Side-chain replacements in a nanobody against a rhodanese-related sulfurtransferase

Our target is a rhodanese-related sulfurtransferase from Thermophagus xiamenensis. The site is a mostly helical patch with neighbouring loops, where hydrophobic side chains lie among charged and polar ones.

Here is the target: MRNYLLLLFLIFPCLTLYAQGNLTAKQFSLFMDTCKNVVVIDVRNKEEFLEERIPGAISCENKDALFQVTDTIDKQQPILVYCNMGNRSKSALELLKNKGFKNIYQLKKGFVEWRRKGYPIVQN

And here is our starting binder, a nanobody: QVQLQESGGGLVQAGGSLRLSCAASAAISSFEVVGWYRQAPGKERAAAAAATRDGFILAADSVKGRFTISRDNAKNTVYLQMNSLKPEDTAVYYCAAEGLNSPRYEYWGQGTQVTVSS

The two are predicted to dock like this:
């Protein structure tokens, strides 16, 4: 059994990376552009979300808001999560993983890096 | 100024295969992103496949498992291998690229027609 599991990891390394990815801003942006069914979730507080955000993001400032949005989503649907610096989004990924979501990703270094590198934002 | 030129389109029967080529006038290793887009009659242009310079690869759900994007840096060419073609794959296919410090998909080819008959 242990040897078979090692073989599975060797055979399908891209699936493991793809399912639990820690995406650069470029990869995160490309994912949004290439896959129209992606859900983008902002786990920062609502004030930060309302001031500026990644285009199309849904505000989920706490665990209850996160589950209200994601409980209606197919477990195979890709979900992209971000916070300011990558810490809260990591915790959100663990919550979604425990709920059985298979295609979950976070923005490495968060919204601060996204904005600093000049990726698209929405401002109020 | 970078130029992209597609080739390899044509008429093919359903279930068949085609390989599209995109020749670049500059080293494709200098692109952050390369991609293939398609536009079917009466529809908006949509992504089919894309790849980052560090090897991150994506394909749209409608073509996942059937289309594969690849690069040949020595030939400065990006490929789209299209297998198990369906009539709904009929479209003009565009090669696109983003430079290191450029806006998203700064460079576009002129397009190549792919027609899949039943």
């Amino acid at each position: 059994m242990r040897n078979y599991l090692l073989l599975l990891f060797l055979i399908f390394p891209c699936l493991t990376l793809y399912a639990q990815g820690n995406l650069t801003a470029k990869q995160f942006s490309l994912f949004m552009d290439t896959c129209k069914n992606v859900v983008v979730i902002d786990v920062r507080n609502k004030e930060e979300f309302l001031e500026e955000r990644i285009p199309g993001a849904i505000s989920c400032e706490n665990k209850d808001a996160l589950f209200q949005v994601t409980d209606t989503i197919d477990k195979q649907q890709p979900i992209l999560v971000y916070c300011n610096m990558g810490n809260r989004s990591k915790s959100a990924l663990e919550l979604l993983k425990n709920k059985g979501f298979k295609n979950i990703y976070q923005l490495k270094k968060g919204f601060v890096e996204w904005r600093r590198k000049g990726y698209p934002i929405v401002q109020n | 100024q970078v130029q992209l030129q597609e080739s390899g389109g044509g008429l093919v029967q359903a279930g068949g295969s085609l390989r599209l080529s995109c020749a670049a006038s500059a080293a494709i290793s200098s692109f952050e992103v390369v991609g293939w887009y398609r536009q079917a009659p009466g529809k908006e242009r949509a992504a089919a496949a894309a790849a980052t310079r560090d090897g991150f690869i994506l394909a749209a759900d409608s073509v996942k498992g059937r289309f594969t994007i690849s690069r040949d840096n020595a030939k400065n060419t990006v490929y789209l291998q299209m297998n198990s073609l369906k009539p709904e794959d009929t479209a003009v296919y565009y090669c696109a690229a983003e430079g290191l410090n450029s806006p998203r998909y700064e460079y576009w080819g002129q397009g190549t027609q792919v027609t899949v008959s039943s």

Numbering runs sequentially along each chain and follows no antibody scheme. Every structure and binding effect here is computed rather than measured, and could be mistaken.

At the outset, the binder's CDR2 lays Phe56 and Leu58 across target Leu23, Gln27, Leu30, Phe31 and Thr34, while CDR1 and CDR3 both reach target Lys26. We build each mutant on the best design so far, which we call the incumbent.

1. The E98Y mutant is predicted to perform far worse against the target than the starting design. Binder Glu98, in CDR3, forms a salt bridge with target Lys26, and with tyrosine there, no reliable binding arrangement emerges. The lost charge may matter, or the bulky ring may simply fit poorly. We keep the starting design.

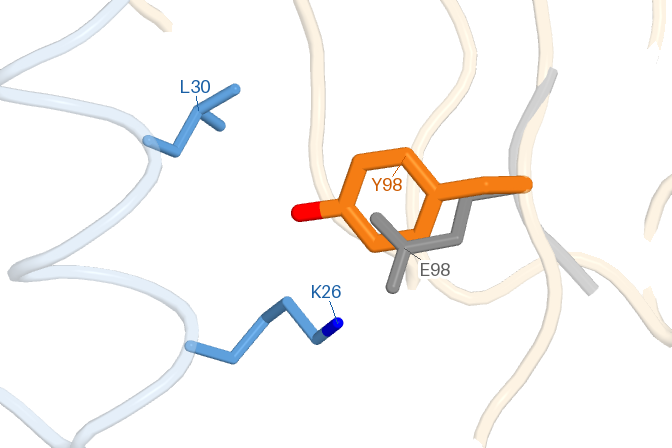
E98Y laid onto the earlier pose near target Lys26 and Leu30, with the old side chain gray, the new one orange and target residues blue. The close-ups each come from a single predicted structure, whose polar contacts are dashed; a bond that most other predictions lack is treated as absent in the text.

2. E32I with T52S leaves the binder's modelled hold far looser than the incumbent's. Binder Glu32, in CDR1, rests against target Lys26, and binder Thr52, in CDR2, grazes target Gln27 and Leu30. The pair removes a negative charge near the lysine and a methyl group near the helix. Because the mutant cannot be placed with confidence, we cannot say which loss matters, and we drop both replacements.

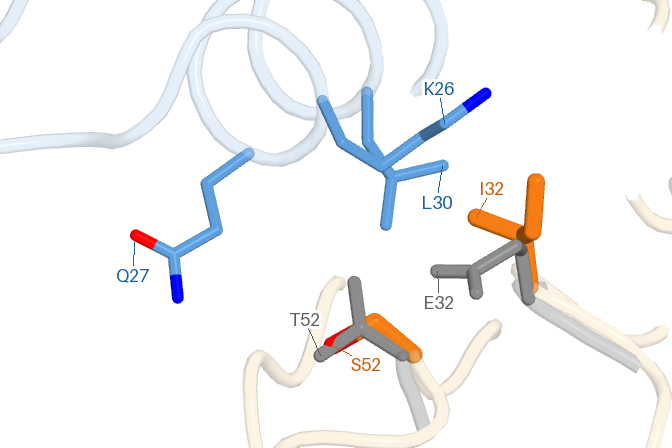
E32I and T52S on the earlier pose, with target Lys26, Gln27 and Leu30.

3. E32D with E98S is expected to leave the nanobody binding far less tightly. Both binder glutamates meet target Lys26, one by packing and the other through a salt bridge. Aspartate keeps its charge on a shorter arm, whereas serine gives up both charge and bulk. We have no dependable structure to separate their effects, and the incumbent stays.

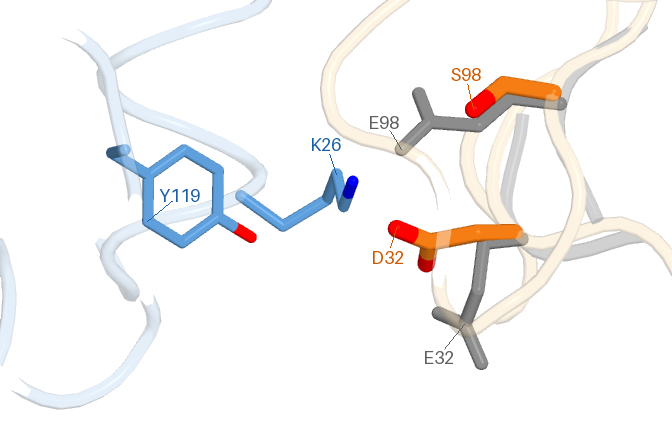
E32D and E98S on the earlier pose, with target Lys26 and Tyr119.

4. The P103T mutant is predicted to perform better than the incumbent. Binder Pro103, in CDR3, has no lasting contact with the target, but threonine there lies against target Tyr119. Its small branched side chain plausibly suits the aromatic surface, and removing proline may also let the loop adjust. We carry P103T forward.

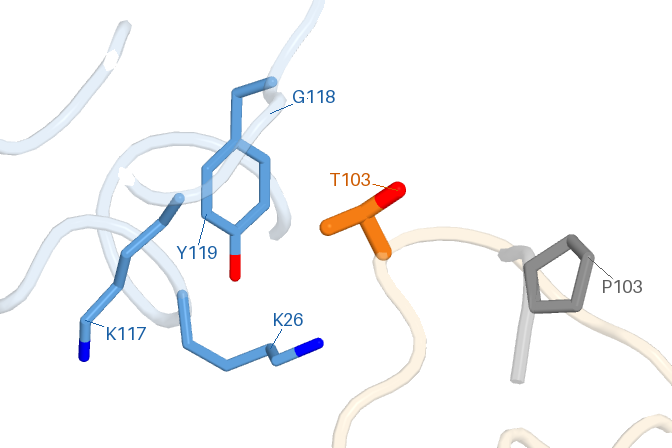
P103T, with the old binder laid onto the new pose, beside target Lys26, Lys117, Gly118 and Tyr119.

5. F56W with L58V tightens the computed hold. In the incumbent, binder Phe56 meets target Leu23 and Gln27, while tryptophan covers those plus Leu30 and Phe31. Binder Val58 retains the leucine's contacts with target Leu30, Phe31 and Thr34. The broader ring seems to suit this hydrophobic patch, and a smaller neighbour may give it room, but we cannot credit either alone. Both join the incumbent.

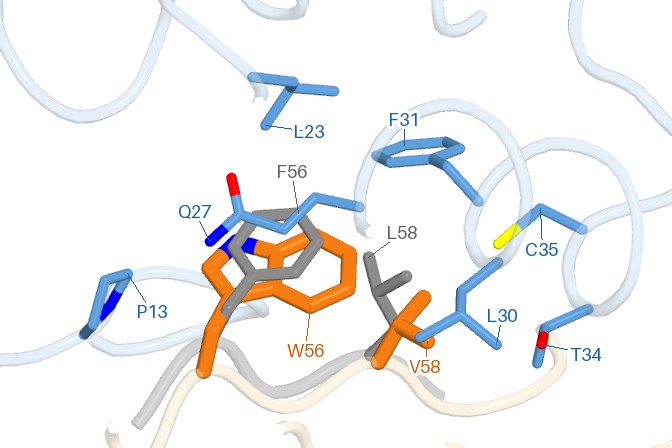
F56W and L58V among target residues including Leu23, Gln27, Leu30, Phe31 and Thr34.

6. With T52S and S102T, we expect much weaker binding. Binder Thr52 lightly brushes target Lys26, Gln27 and Leu30, and binder Ser102, in CDR3, has a backbone hydrogen bond to that lysine. One position loses a methyl group, the other gains one, and the mutant finds no convincing pose. Altered branching might disturb the loops, though the contacts do not explain so large a loss. Neither replacement stays.

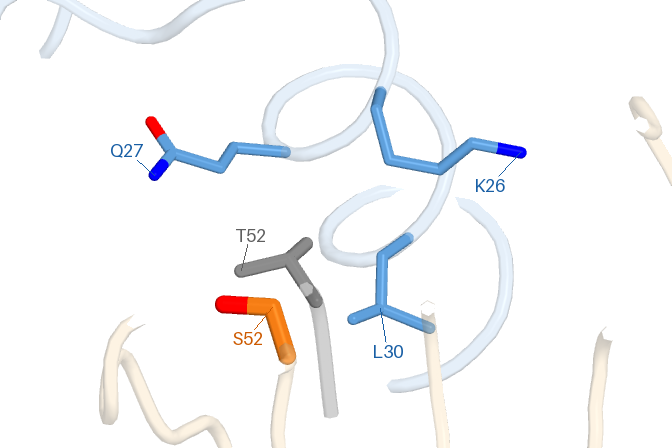
T52S beside target Lys26, Gln27 and Leu30.

7. The mutant with E32D and E98I outperforms the incumbent in the prediction. Binder Glu32 by now only skims target Lys26, whereas Asp32 presses against it and forms a salt bridge. Binder Glu98 loses its own bridge on becoming isoleucine, which makes no consistent target contact. Binder Thr52 also settles against the lysine, while Ser102 loses its backbone hydrogen bond. Notice that the lysine's charged partner has moved from CDR3 to CDR1. Mutant 3 also has Asp32, so its value apparently depends on position 98, on the intervening replacements, or on both. We keep this pair.

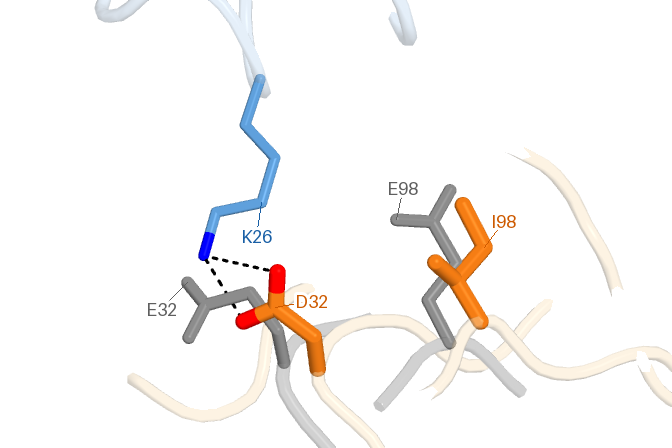
E32D and E98I around target Lys26.

8. A50G leaves the modelled grip far looser. Binder position 50, in CDR2, just grazes target Leu30 before and after. Elsewhere, binder Thr52 gains packing and Asp54 a hydrogen bond, both with target Gln27, while binder Ala47 loses contact with target Asp33. These shifts hardly explain the outcome, although glycine might leave a cavity or make the backbone too flexible. We retain alanine.

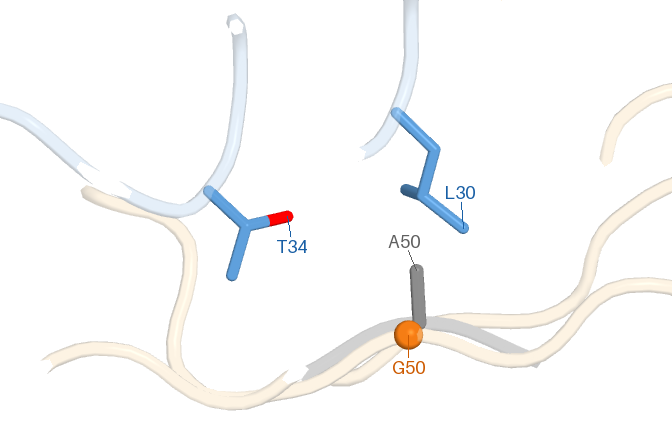
A50G beside target Leu30 and Thr34.

9. T52P with T103N is expected to make the nanobody bind far less tightly. In the incumbent, these two threonines lean on target Lys26 and Tyr119 respectively, while the mutant has no trustworthy placement. Proline may distort CDR2, and the more polar asparagine may pack less well on tyrosine. Either could be responsible, and both threonines stay.

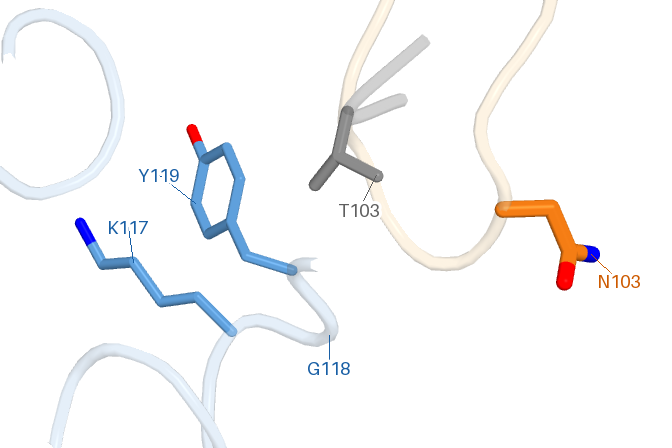
T103N on the earlier pose, with target Lys117, Gly118 and Tyr119.

10. The W56H mutant is predicted to fare far worse than the incumbent. Binder Trp56 spans target Leu23, Gln27, Leu30 and Phe31, and with histidine the complex becomes uncertain. Here we have a lone replacement, and the likely reading is that a smaller, more polar ring cannot cover this largely oily surface. We keep tryptophan.

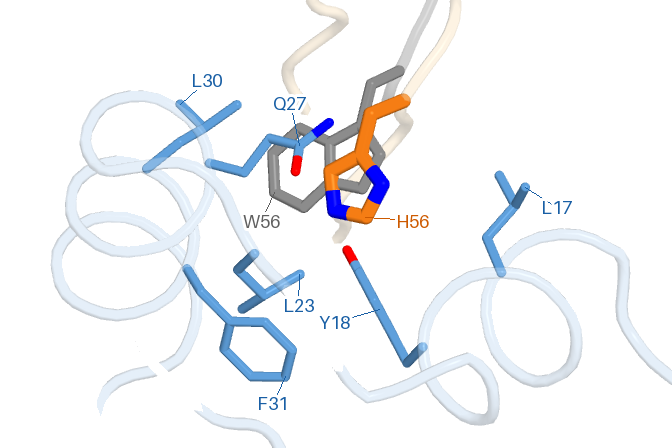
W56H among target residues including Leu23, Gln27, Leu30 and Phe31.

11. W56P with T103S greatly loosens the computed hold. Proline removes the binder's ring from the patch around target Phe31, and serine trims the binder side chain that meets target Tyr119. No clear pose remains. Lost packing at either place could account for this, and we take neither forward.

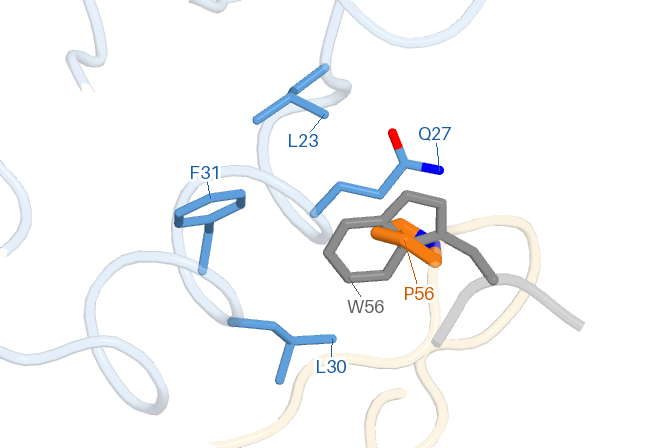
W56P on the earlier pose, with target Leu23, Gln27, Leu30 and Phe31.

12. Y105G is expected to weaken binding sharply. Binder Tyr105, in CDR3, makes only glancing contact with target Leu30 and Asp33, yet the glycine mutant cannot be positioned reliably. Such light contacts explain little, so perhaps the ring supports the shape of CDR3. The tyrosine stays.

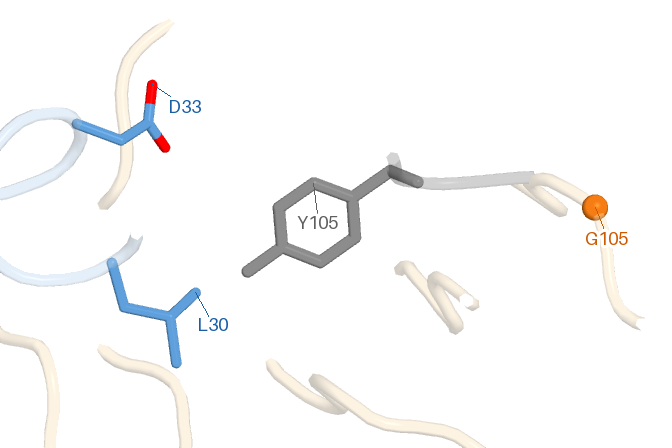
Y105G on the earlier pose, with target Leu30 and Asp33.

13. The mutant with V58A and T103Q performs far worse in the prediction. Binder Val58 sits against target Leu30, Phe31 and Thr34, and binder Thr103 against target Tyr119. Alanine may be too short for the first surface, and glutamine too long and polar for the second. Without a credible pose these remain guesses, and the incumbent stands.

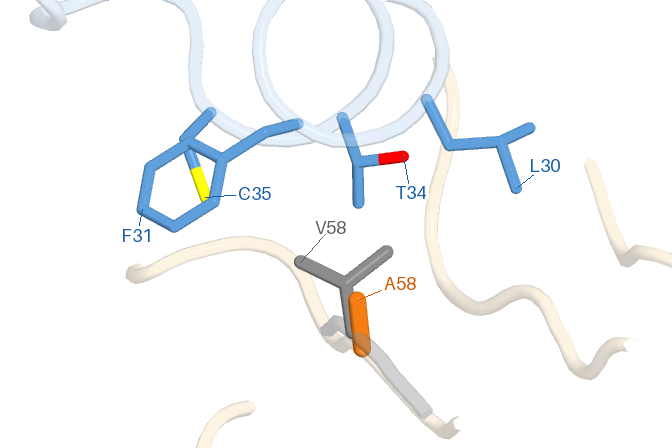
V58A on the earlier pose, with target Leu30, Phe31, Thr34 and Cys35.

14. W56Q with Y105T leaves the modelled hold much looser. The binder loses one ring that spans target Leu23, Gln27, Leu30 and Phe31 and another that skirts target Leu30 and Asp33, and no settled complex appears. Mutants 10 and 12 suggest that losing either ring could be enough. We discard both replacements.

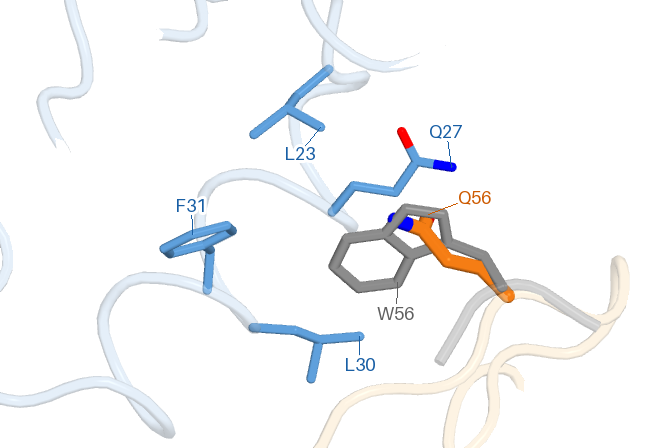
W56Q on the earlier pose, with target Leu23, Gln27, Leu30 and Phe31.

15. V33A with V34N is expected to leave the nanobody binding more tightly. In CDR1, binder Val33 rests on target Lys26 and Leu30, which alanine merely brushes, and binder position 34 has no persistent target contact either way. The gains lie elsewhere: binder Ala50 now nestles against target Leu30, binder Asp54 hydrogen-bonds to target Gln27, and binder Ser102 regains its backbone bond to target Lys26. Binder Val58, meanwhile, lets go of target Leu30. The pair may allow the binder to reseat on the helix, and we keep both.

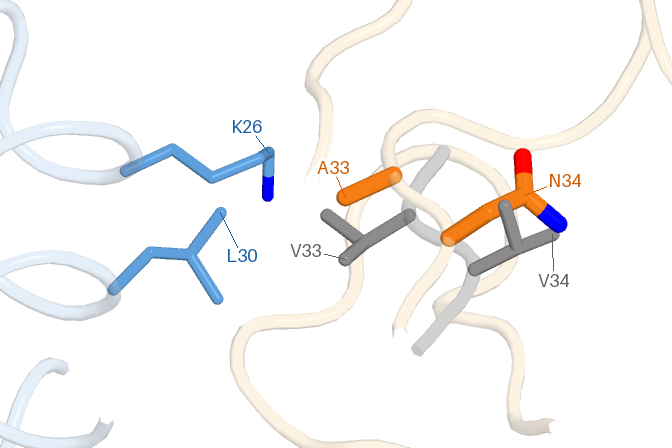
V33A and V34N with target Lys26 and Leu30.

Mutant 15 is our best design overall, carrying E32D, V33A, V34N, F56W, L58V, E98I and P103T. It is predicted to bind far better than the start, and its interface is modelled with confidence.

Here is its sequence: QVQLQESGGGLVQAGGSLRLSCAASAAISSFDANGWYRQAPGKERAAAAAATRDGWIVAADSVKGRFTISRDNAKNTVYLQMNSLKPEDTAVYYCAAIGLNSTRYEYWGQGTQVTVSS

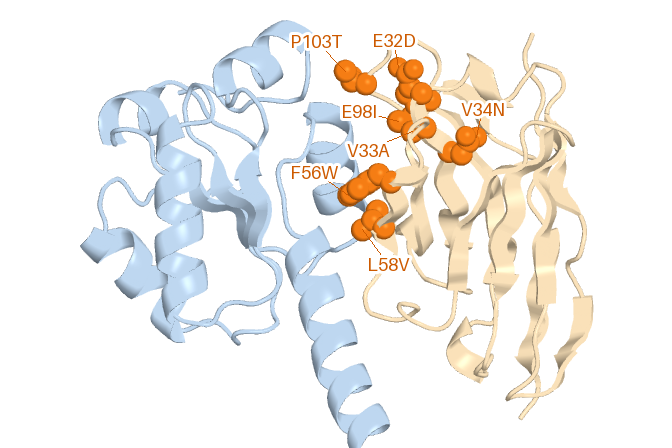
The whole final complex, with the target pale blue, the binder pale orange and the side chains that differ from the start as orange spheres.

So what does this target want? The predictions favor hydrophobic cover for the helical face around target Leu30 and Phe31. On the binder, that means a large aromatic at 56, with valine at 58, alanine at 50 and tyrosine at 105. They also favor an acidic partner for target Lys26, here binder Asp32 in combination with Ile98, supported by binder Thr52 and Ser102. Threonine at binder position 103 suits target Tyr119, and binder Ala33 and Asn34 are favored as a pair. Around this core, binder Asp54, Tyr37 and Asp61 offer hydrogen bonds to target Gln27, Asp33 and Asn37 respectively, though none of the three is tested by replacement.

The predictions argue against glycine at binder positions 50 and 105, histidine at 56 and, in the starting design, tyrosine at 98. Replacing binder Thr52 or Thr103, shrinking Val58, or putting proline or glutamine at 56 also looks unfavorable, but that evidence comes only from paired replacements.